The target is a DUF1844 domain-containing protein from a Planctomycetota bacterium.

Target sequence (residues cited without a prefix): MSDTVPPATFLNFLSGLASQALMQFGEIPSPITGERAVNPAYARYTVQLLEVLAQKTAGNRSPEEETYLMAMLTDLRSRLELLPPAERP

Starting antibody Fv (heavy chain H: and light chain L:, each numbered sequentially): VH: QVQLQQSGPELVKPGASVKISCKASGYTFTKYFMSWVKQRPGEGPEWIGRIFPKNGSTSSTGKFKDKATLTADKSSNTAYIHLSSLTSEDSAVYFCARDSIFSGLDYWGQGTTLTVSS VL: DIQMTQSPASLSASVGEAVTITCRLSENVGNWVAWYQQKQGKSPQLLVYRAFILKEGVPSRFSGSGSGTQFSLKINSLQPEDFGTYYCQHYNNEHLTFGGGTKLEIK

Folding the sequences together gives this model.
Amino acid sequence: MSDTVPPATFLNFLSGLASQALMQFGEIPSPITGERAVNPAYARYTVQLLEVLAQKTAGNRSPEEETYLMAMLTDLRSRLELLPPAERP
Amino acid sequence: QVQLQQSGPELVKPGASVKISCKASGYTFTKYFMSWVKQRPGEGPEWIGRIFPKNGSTSSTGKFKDKATLTADKSSNTAYIHLSSLTSEDSAVYFCARDSIFSGLDYWGQGTTLTVSS
Amino acid sequence: DIQMTQSPASLSASVGEAVTITCRLSENVGNWVAWYQQKQGKSPQLLVYRAFILKEGVPSRFSGSGSGTQFSLKINSLQPEDFGTYYCQHYNNEHLTFGGGTKLEIK
Repeated sequence: MSDTVPPATFLNFLSGLASQALMQFGEIPSPITGERAVNPAYARYTVQLLEVLAQKTAGNRSPEEETYLMAMLTDLRSRLELLPPAERP
Repeated sequence: QVQLQQSGPELVKPGASVKISCKASGYTFTKYFMSWVKQRPGEGPEWIGRIFPKNGSTSSTGKFKDKATLTADKSSNTAYIHLSSLTSEDSAVYFCARDSIFSGLDYWGQGTTLTVSS
Repeated sequence: DIQMTQSPASLSASVGEAVTITCRLSENVGNWVAWYQQKQGKSPQLLVYRAFILKEGVPSRFSGSGSGTQFSLKINSLQPEDFGTYYCQHYNNEHLTFGGGTKLEIK
């Protein structure tokens, strides 16, 4: 039977944040409700977290980690530009 | 409207080199990786590596590290694979594919047949 | 290195039947699994990504499922145009590997 815990690596940590971002951008459904929803505030926050990680790990990433992070940020930044303005209560 | 147009078939002698091109259109070339895939007759696809055209960064499997060099020309939206020191084991169809880290290899070129014969 | 074991290696089925193809990975890579269809002499075509999301334009008779280390592609109500070879693939970060393939033949 499958072992459900992935290895603890920086790449798998980044992939987890990417999944969270995709959910917040409405690309993949919630695993609980099965529904897709855009959450602009949390999508922006998750991208900001990735930016912080990029800064804090600068100079300490393997070539594979560097390339993956850059590609991820390039895609997610372009998605941010397509988000509606912040919602109002 | 995403299209990947590859250069035509190649027939080369052992020991030679070849450069296969993949011209992209219909999307922002620098936003996605371009992957290269080898498929020998009767076999499944084998991933060679990929390039991120925005900055030219590449990655590849150890098997292809000394065989294949990946480049991209942002001004022509064209990716290239250069294969060196060719042997009969390099005879295959080579595909380029747009590589979205979120959606996999979502658009493929038509393939380029490379035949290495004595 | 992540091993991908695809089963069955070949399968015969009739139009209208349902078939299931399975892919087992040697370790959990998250739901970064894709499925491709390849017709003889053609390039592979993406069907499913993120384990269960259909690419735009793929008929709804295709569905992906699974988690952890086991993933499946199901084709309901098989059509004549569905014959060909199917490949699973992981694409989590830098681990891009294809499964060995399943040849689907229509009886």

All structures and binding effects here are computed, not measured.

The first mutant combines H:I101F, L:W32Y and L:F52A, which render the binder far less potent in the prediction. H:F101 keeps the isoleucine's contacts with Y68, A71 and M72. However, L:Y32 reaches only S15, where tryptophan also covered A18 and L22, and L:A52 lets go of P29. The tyrosine hydrogen-bonds to S15, but L:N92 and L:N93 stop doing so. Lost nonpolar coverage is a plausible cause.

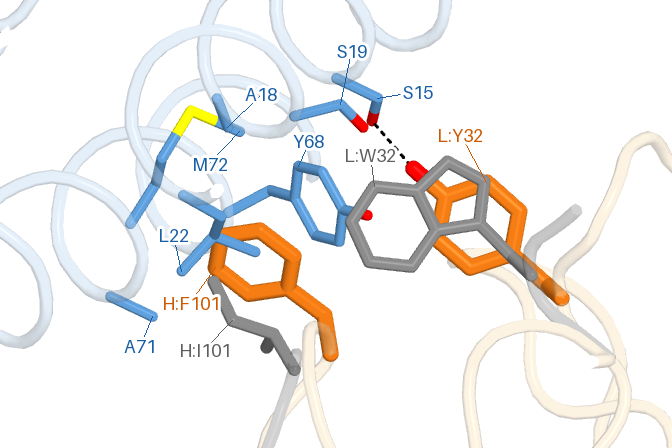
H:I101F and L:W32Y near S15, A18, L22 and Y68, with old side chains gray, new ones orange and target residues blue. Dashes in these pictures mark polar contacts in a single prediction; some don't hold up in repeat predictions, and the text doesn't count them.

By the model's reckoning, the H:F102R, L:N93V mutant is a far weaker binder than the incumbent, still the starting design. It cannot be placed reliably on the target, so only the old contacts offer clues. H:F102, in CDR-H3, lies against A18, L22, D75 and L76, a mostly nonpolar patch that probably suits a charge poorly. Valine, meanwhile, cannot reproduce the side-chain hydrogen bond from L:N93 to S15.

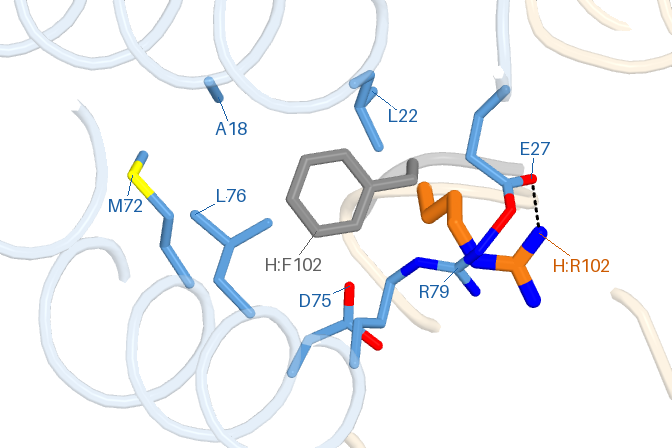
H:F102R beside A18, L22, D75 and L76.

H:F33E with L:N28D strongly disfavors predicted binding, again leaving no trustworthy complex. In the incumbent, the CDR-H1 ring of H:F33 covers T67 and A71, while L:N28 lies along T4, V5 and P6. Both substitutions put negative charge against uncharged residues, where it may cost more to shed water than the contact repays.

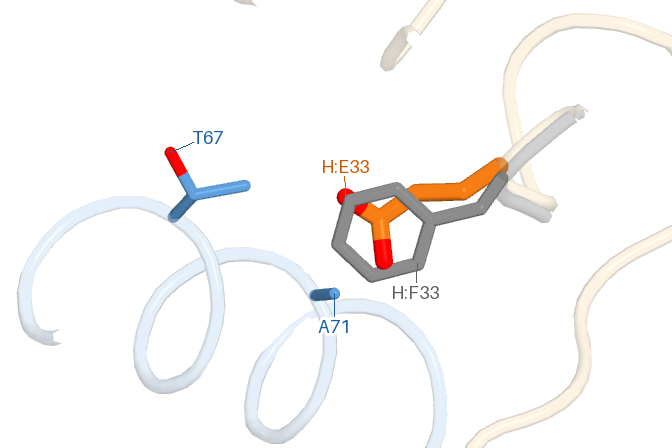
H:F33E near T67 and A71, with the mutant laid onto the earlier design's pose.

Relative to the incumbent, H:F52H, H:S103D, L:N28G and L:E94Y make the modelled interaction weaker. H:H52 keeps T67 but gives up M70 and A71, and L:G28 only grazes the stretch that asparagine held. H:D103 stays marginal. L:Y94 adds contact with L11 and Y68, apparently too little to compensate, especially as hydrogen bonds to E27 and S15 disappear elsewhere.

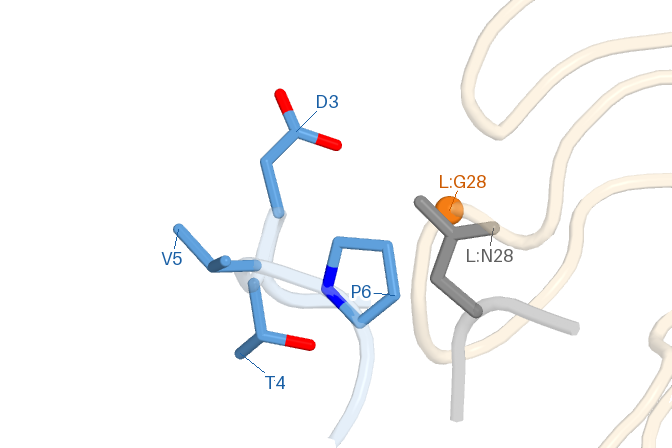
L:N28G alongside D3, T4, V5 and P6.

Binding-wise, the H:F52Y, H:S57F mutant is predicted to be improved. Both positions are in CDR-H2. Tyrosine preserves the ring contact with T67, M70 and A71, while H:F57 extends from T67, the serine's only partner, to P63 and E64. H:N55 also gains a hydrogen bond to T67. Broader coverage of this helix seems to outweigh a few lost light-chain contacts, and both substitutions carry forward.

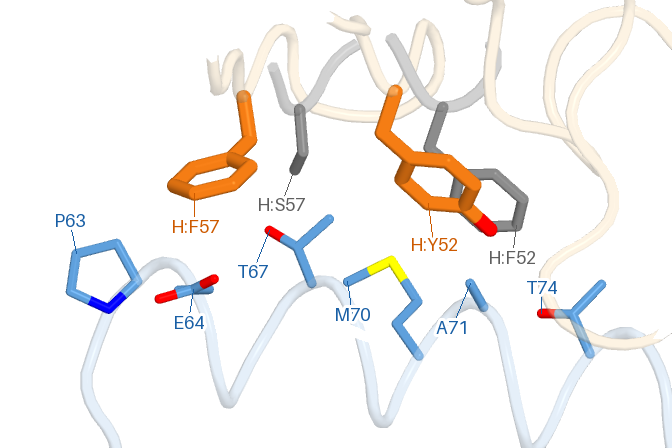
H:F52Y and H:S57F against P63, E64, T67, M70 and A71.

H:S100K and H:S103A together lower the binder's computed potency. Of these CDR-H3 serines, H:S100 only brushed D75 and H:S103 had no lasting partner. Neither replacement engages the target, so the lysine finds no salt bridge with D75. The contacts do not explain the decline.

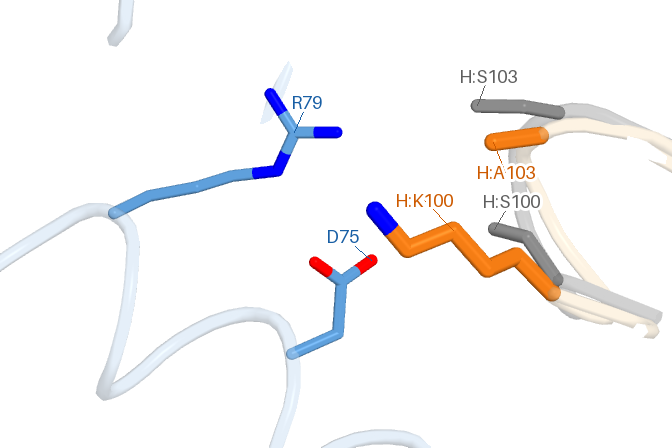
H:S100K and H:S103A near D75 and R79.

The model rates the mutant carrying H:K54P, H:I101V, L:Y49H and L:I53V a stronger binder than the incumbent. Yet every substituted position loses contact. H:P54 leaves M70, H:V101 retains only Y68, framework residue L:H49 loses a faint touch on E27, and L:V53 loosens from I28. Elsewhere, L:R50 settles against I28 and L:N93 gains a hydrogen bond to N12. These indirect gains may contribute, but the cause is unclear. All four substitutions enter the new incumbent.

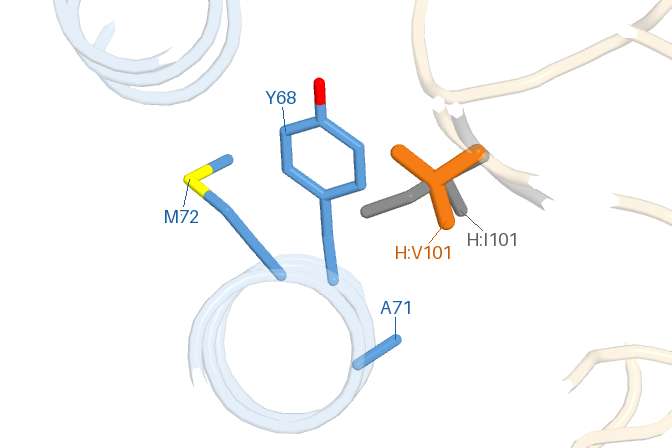
H:I101V beside Y68, A71 and M72.

The combination of H:Y52Q, H:F57Y, H:F102M and L:N93R heavily disfavors binding in the model, which finds no dependable arrangement for the pair. It removes the ring over T67, M70 and A71, and the ring whose patch around L22 and L76 now includes M72. It also replaces the asparagine bonded to N12 and S15, and adds a hydroxyl to the ring near P63. Any of these could contribute.

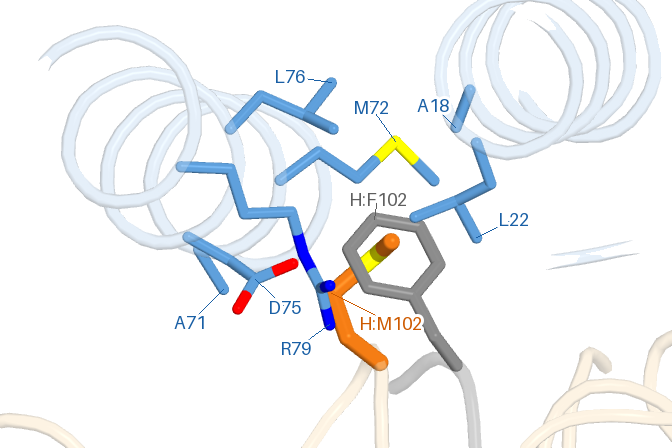
H:F102M among A18, L22, M72, D75 and L76.

Compared with the incumbent, H:F102L plus L:N28G weakens the predicted interaction. Leucine still meets L22, D75 and L76 but misses A18 and M72, suggesting that this patch needs reach as well as hydrophobicity. L:G28 has a backbone hydrogen bond to T4 but lacks the asparagine's packing against T4 and P6. The bond from L:N93 to N12 also goes.

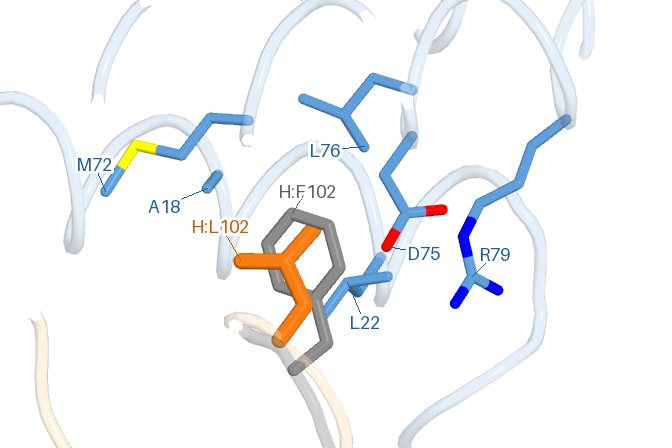
H:F102L with A18, L22, M72, D75 and L76.

Computed binding is improved in the H:V101I, L:H49Y, L:E94R mutant. The first two substitutions restore starting residues: H:I101 regains A71 and M72, and L:Y49 rests against E27 and hydrogen-bonds to it. In CDR-L3, L:E94 had placed a negative charge next to E64, whereas L:R94 forms a salt bridge there and keeps contact with L11. Turning repulsion into attraction probably helps, though the three effects cannot be separated. This mutant becomes the incumbent.

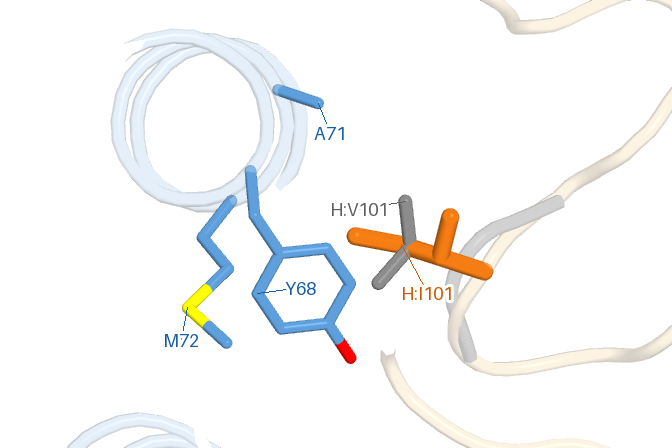
H:V101I next to Y68, A71 and M72.

H:F102H and L:E27N render the binder much less potent in the model, with no credible bound structure. L:E27, in CDR-L1, had no stable contact with the target, so suspicion falls on H:H102. Histidine is aromatic, but smaller and more polar than phenylalanine, and likely a poor match for A18, L22, M72 and L76.

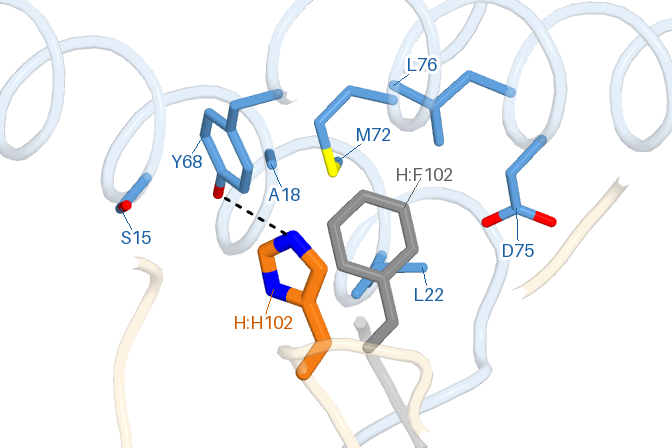
H:F102H amid A18, L22, M72 and L76.

By the model's estimate, the H:I101L, H:S103L mutant binds about as well as the incumbent, which stays. H:L101 holds Y68 but drops A71 and M72, and H:L103 skims E27 and R79 just as serine did. L:N92 gains a hydrogen bond to S15. Either that offsets the loss, or reaching beyond Y68 matters little at H:101.

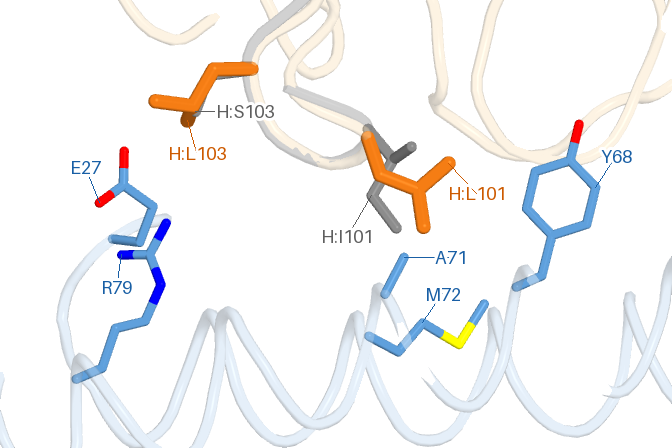
H:I101L and H:S103L with E27, Y68, A71, M72 and R79.

Together, H:F57L, H:S100M, L:R50G and L:N93Y sharply disfavor modelled binding. Glycine erases the CDR-L2 arginine's hydrogen bond to S19 and its contact with I28. L:Y93 keeps L11, N12 and Y68 but loses S15, H:L57 no longer reaches E64, and H:M100 engages nothing. H:F102 also slips off D75 and L76. New contacts between H:R50 and Y68 apparently cannot repay such widespread losses.

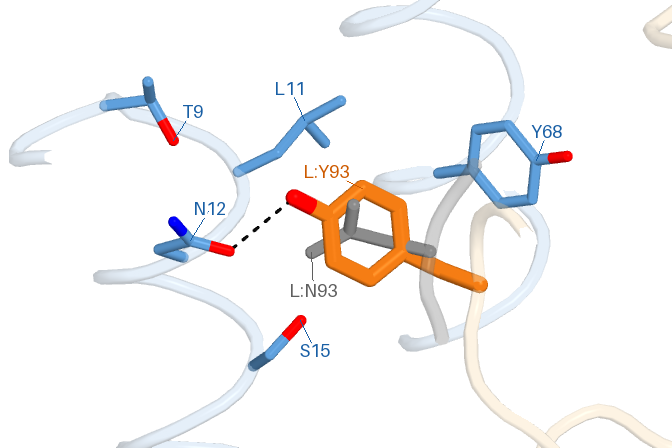
L:N93Y near L11, N12, S15 and Y68.

Against the incumbent, H:Y52S, H:F102I, L:N28K and L:Y49K make the predicted interaction far weaker, and the binder's placement becomes too uncertain to read. Serine and isoleucine probably cannot cover the nonpolar surfaces that H:Y52 and H:F102 did. The lysines replace the residues touching T4 and E27. Although L:K49 could in principle pair with E27, nothing here shows that it does.

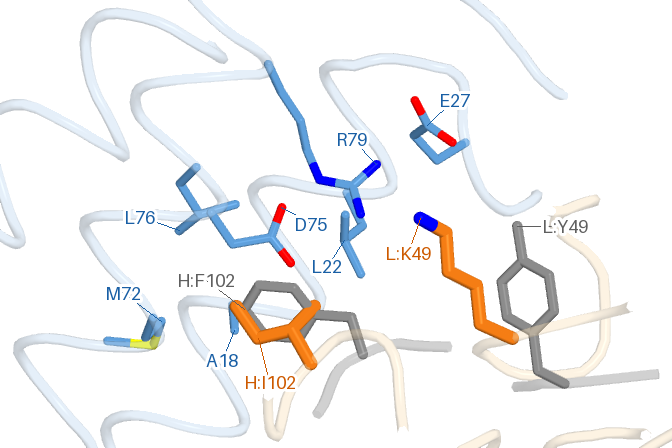
H:F102I and L:Y49K with A18, L22, E27, M72 and L76.

In computed binding, the H:F57N, H:S100Y, L:N92W mutant is impaired. Even so, it gains many contacts. H:Y100 hydrogen-bonds to D75 and R79, and L:W92 spreads across S15, A18, Y68 and M72, where asparagine had no steady partner. H:N57 hydrogen-bonds to T67 but surrenders the ring's contact with P63 and E64, while L:N93 loses its bond to the L11 backbone. The missing ring may matter, but the contacts do not settle why the gains fall short.

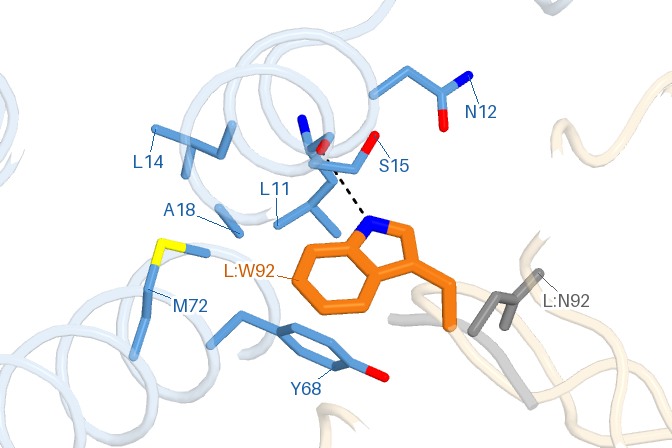
L:N92W beside L11, S15, A18, Y68 and M72.

The best design overall is the incumbent left by the tenth mutant, predicted to bind far better than the start and with a confidently modelled interface. It carries H:F52Y, H:K54P, H:S57F, L:I53V and L:E94R.

Final sequence: VH: QVQLQQSGPELVKPGASVKISCKASGYTFTKYFMSWVKQRPGEGPEWIGRIYPPNGFTSSTGKFKDKATLTADKSSNTAYIHLSSLTSEDSAVYFCARDSIFSGLDYWGQGTTLTVSS VL: DIQMTQSPASLSASVGEAVTITCRLSENVGNWVAWYQQKQGKSPQLLVYRAFVLKEGVPSRFSGSGSGTQFSLKINSLQPEDFGTYYCQHYNNRHLTFGGGTKLEIK

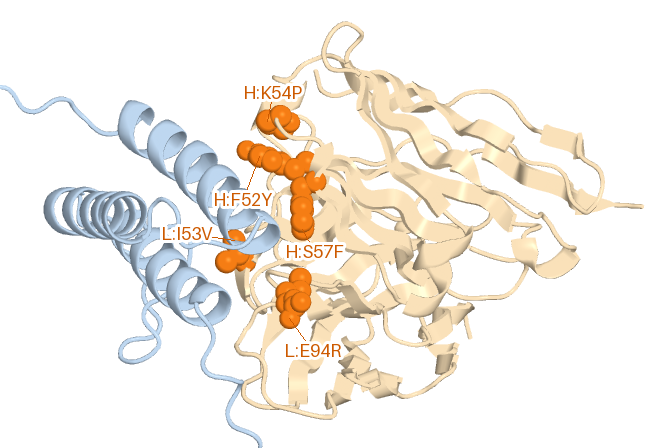
The whole final complex, with the target pale blue, the binder pale orange and side chains that differ from the start as orange spheres.

Since every mutant changed several residues, this target's preferences are inferences. On the heavy chain, the predictions favor aromatic rings along the helix from P63 to A71: phenylalanine at H:33 and H:57, and tyrosine or phenylalanine at H:52. They most consistently favor phenylalanine at H:102, against A18, L22, M72 and L76, as every mutant replacing it fared worse. H:101 appears more forgiving, accepting isoleucine, valine or leucine against Y68.

On the light chain, they favor well-matched polar partners: asparagine at L:93 for N12 and S15, arginine at L:50 for S19, tyrosine at L:49 for E27, and arginine at L:94 opposite E64. Tryptophan at L:32, phenylalanine at L:52 and asparagine at L:28 also look worth keeping. The predictions argue against putting charged or polar side chains on the nonpolar patches, trimming contact residues to glycine or alanine, and assuming that more contacts must mean tighter binding.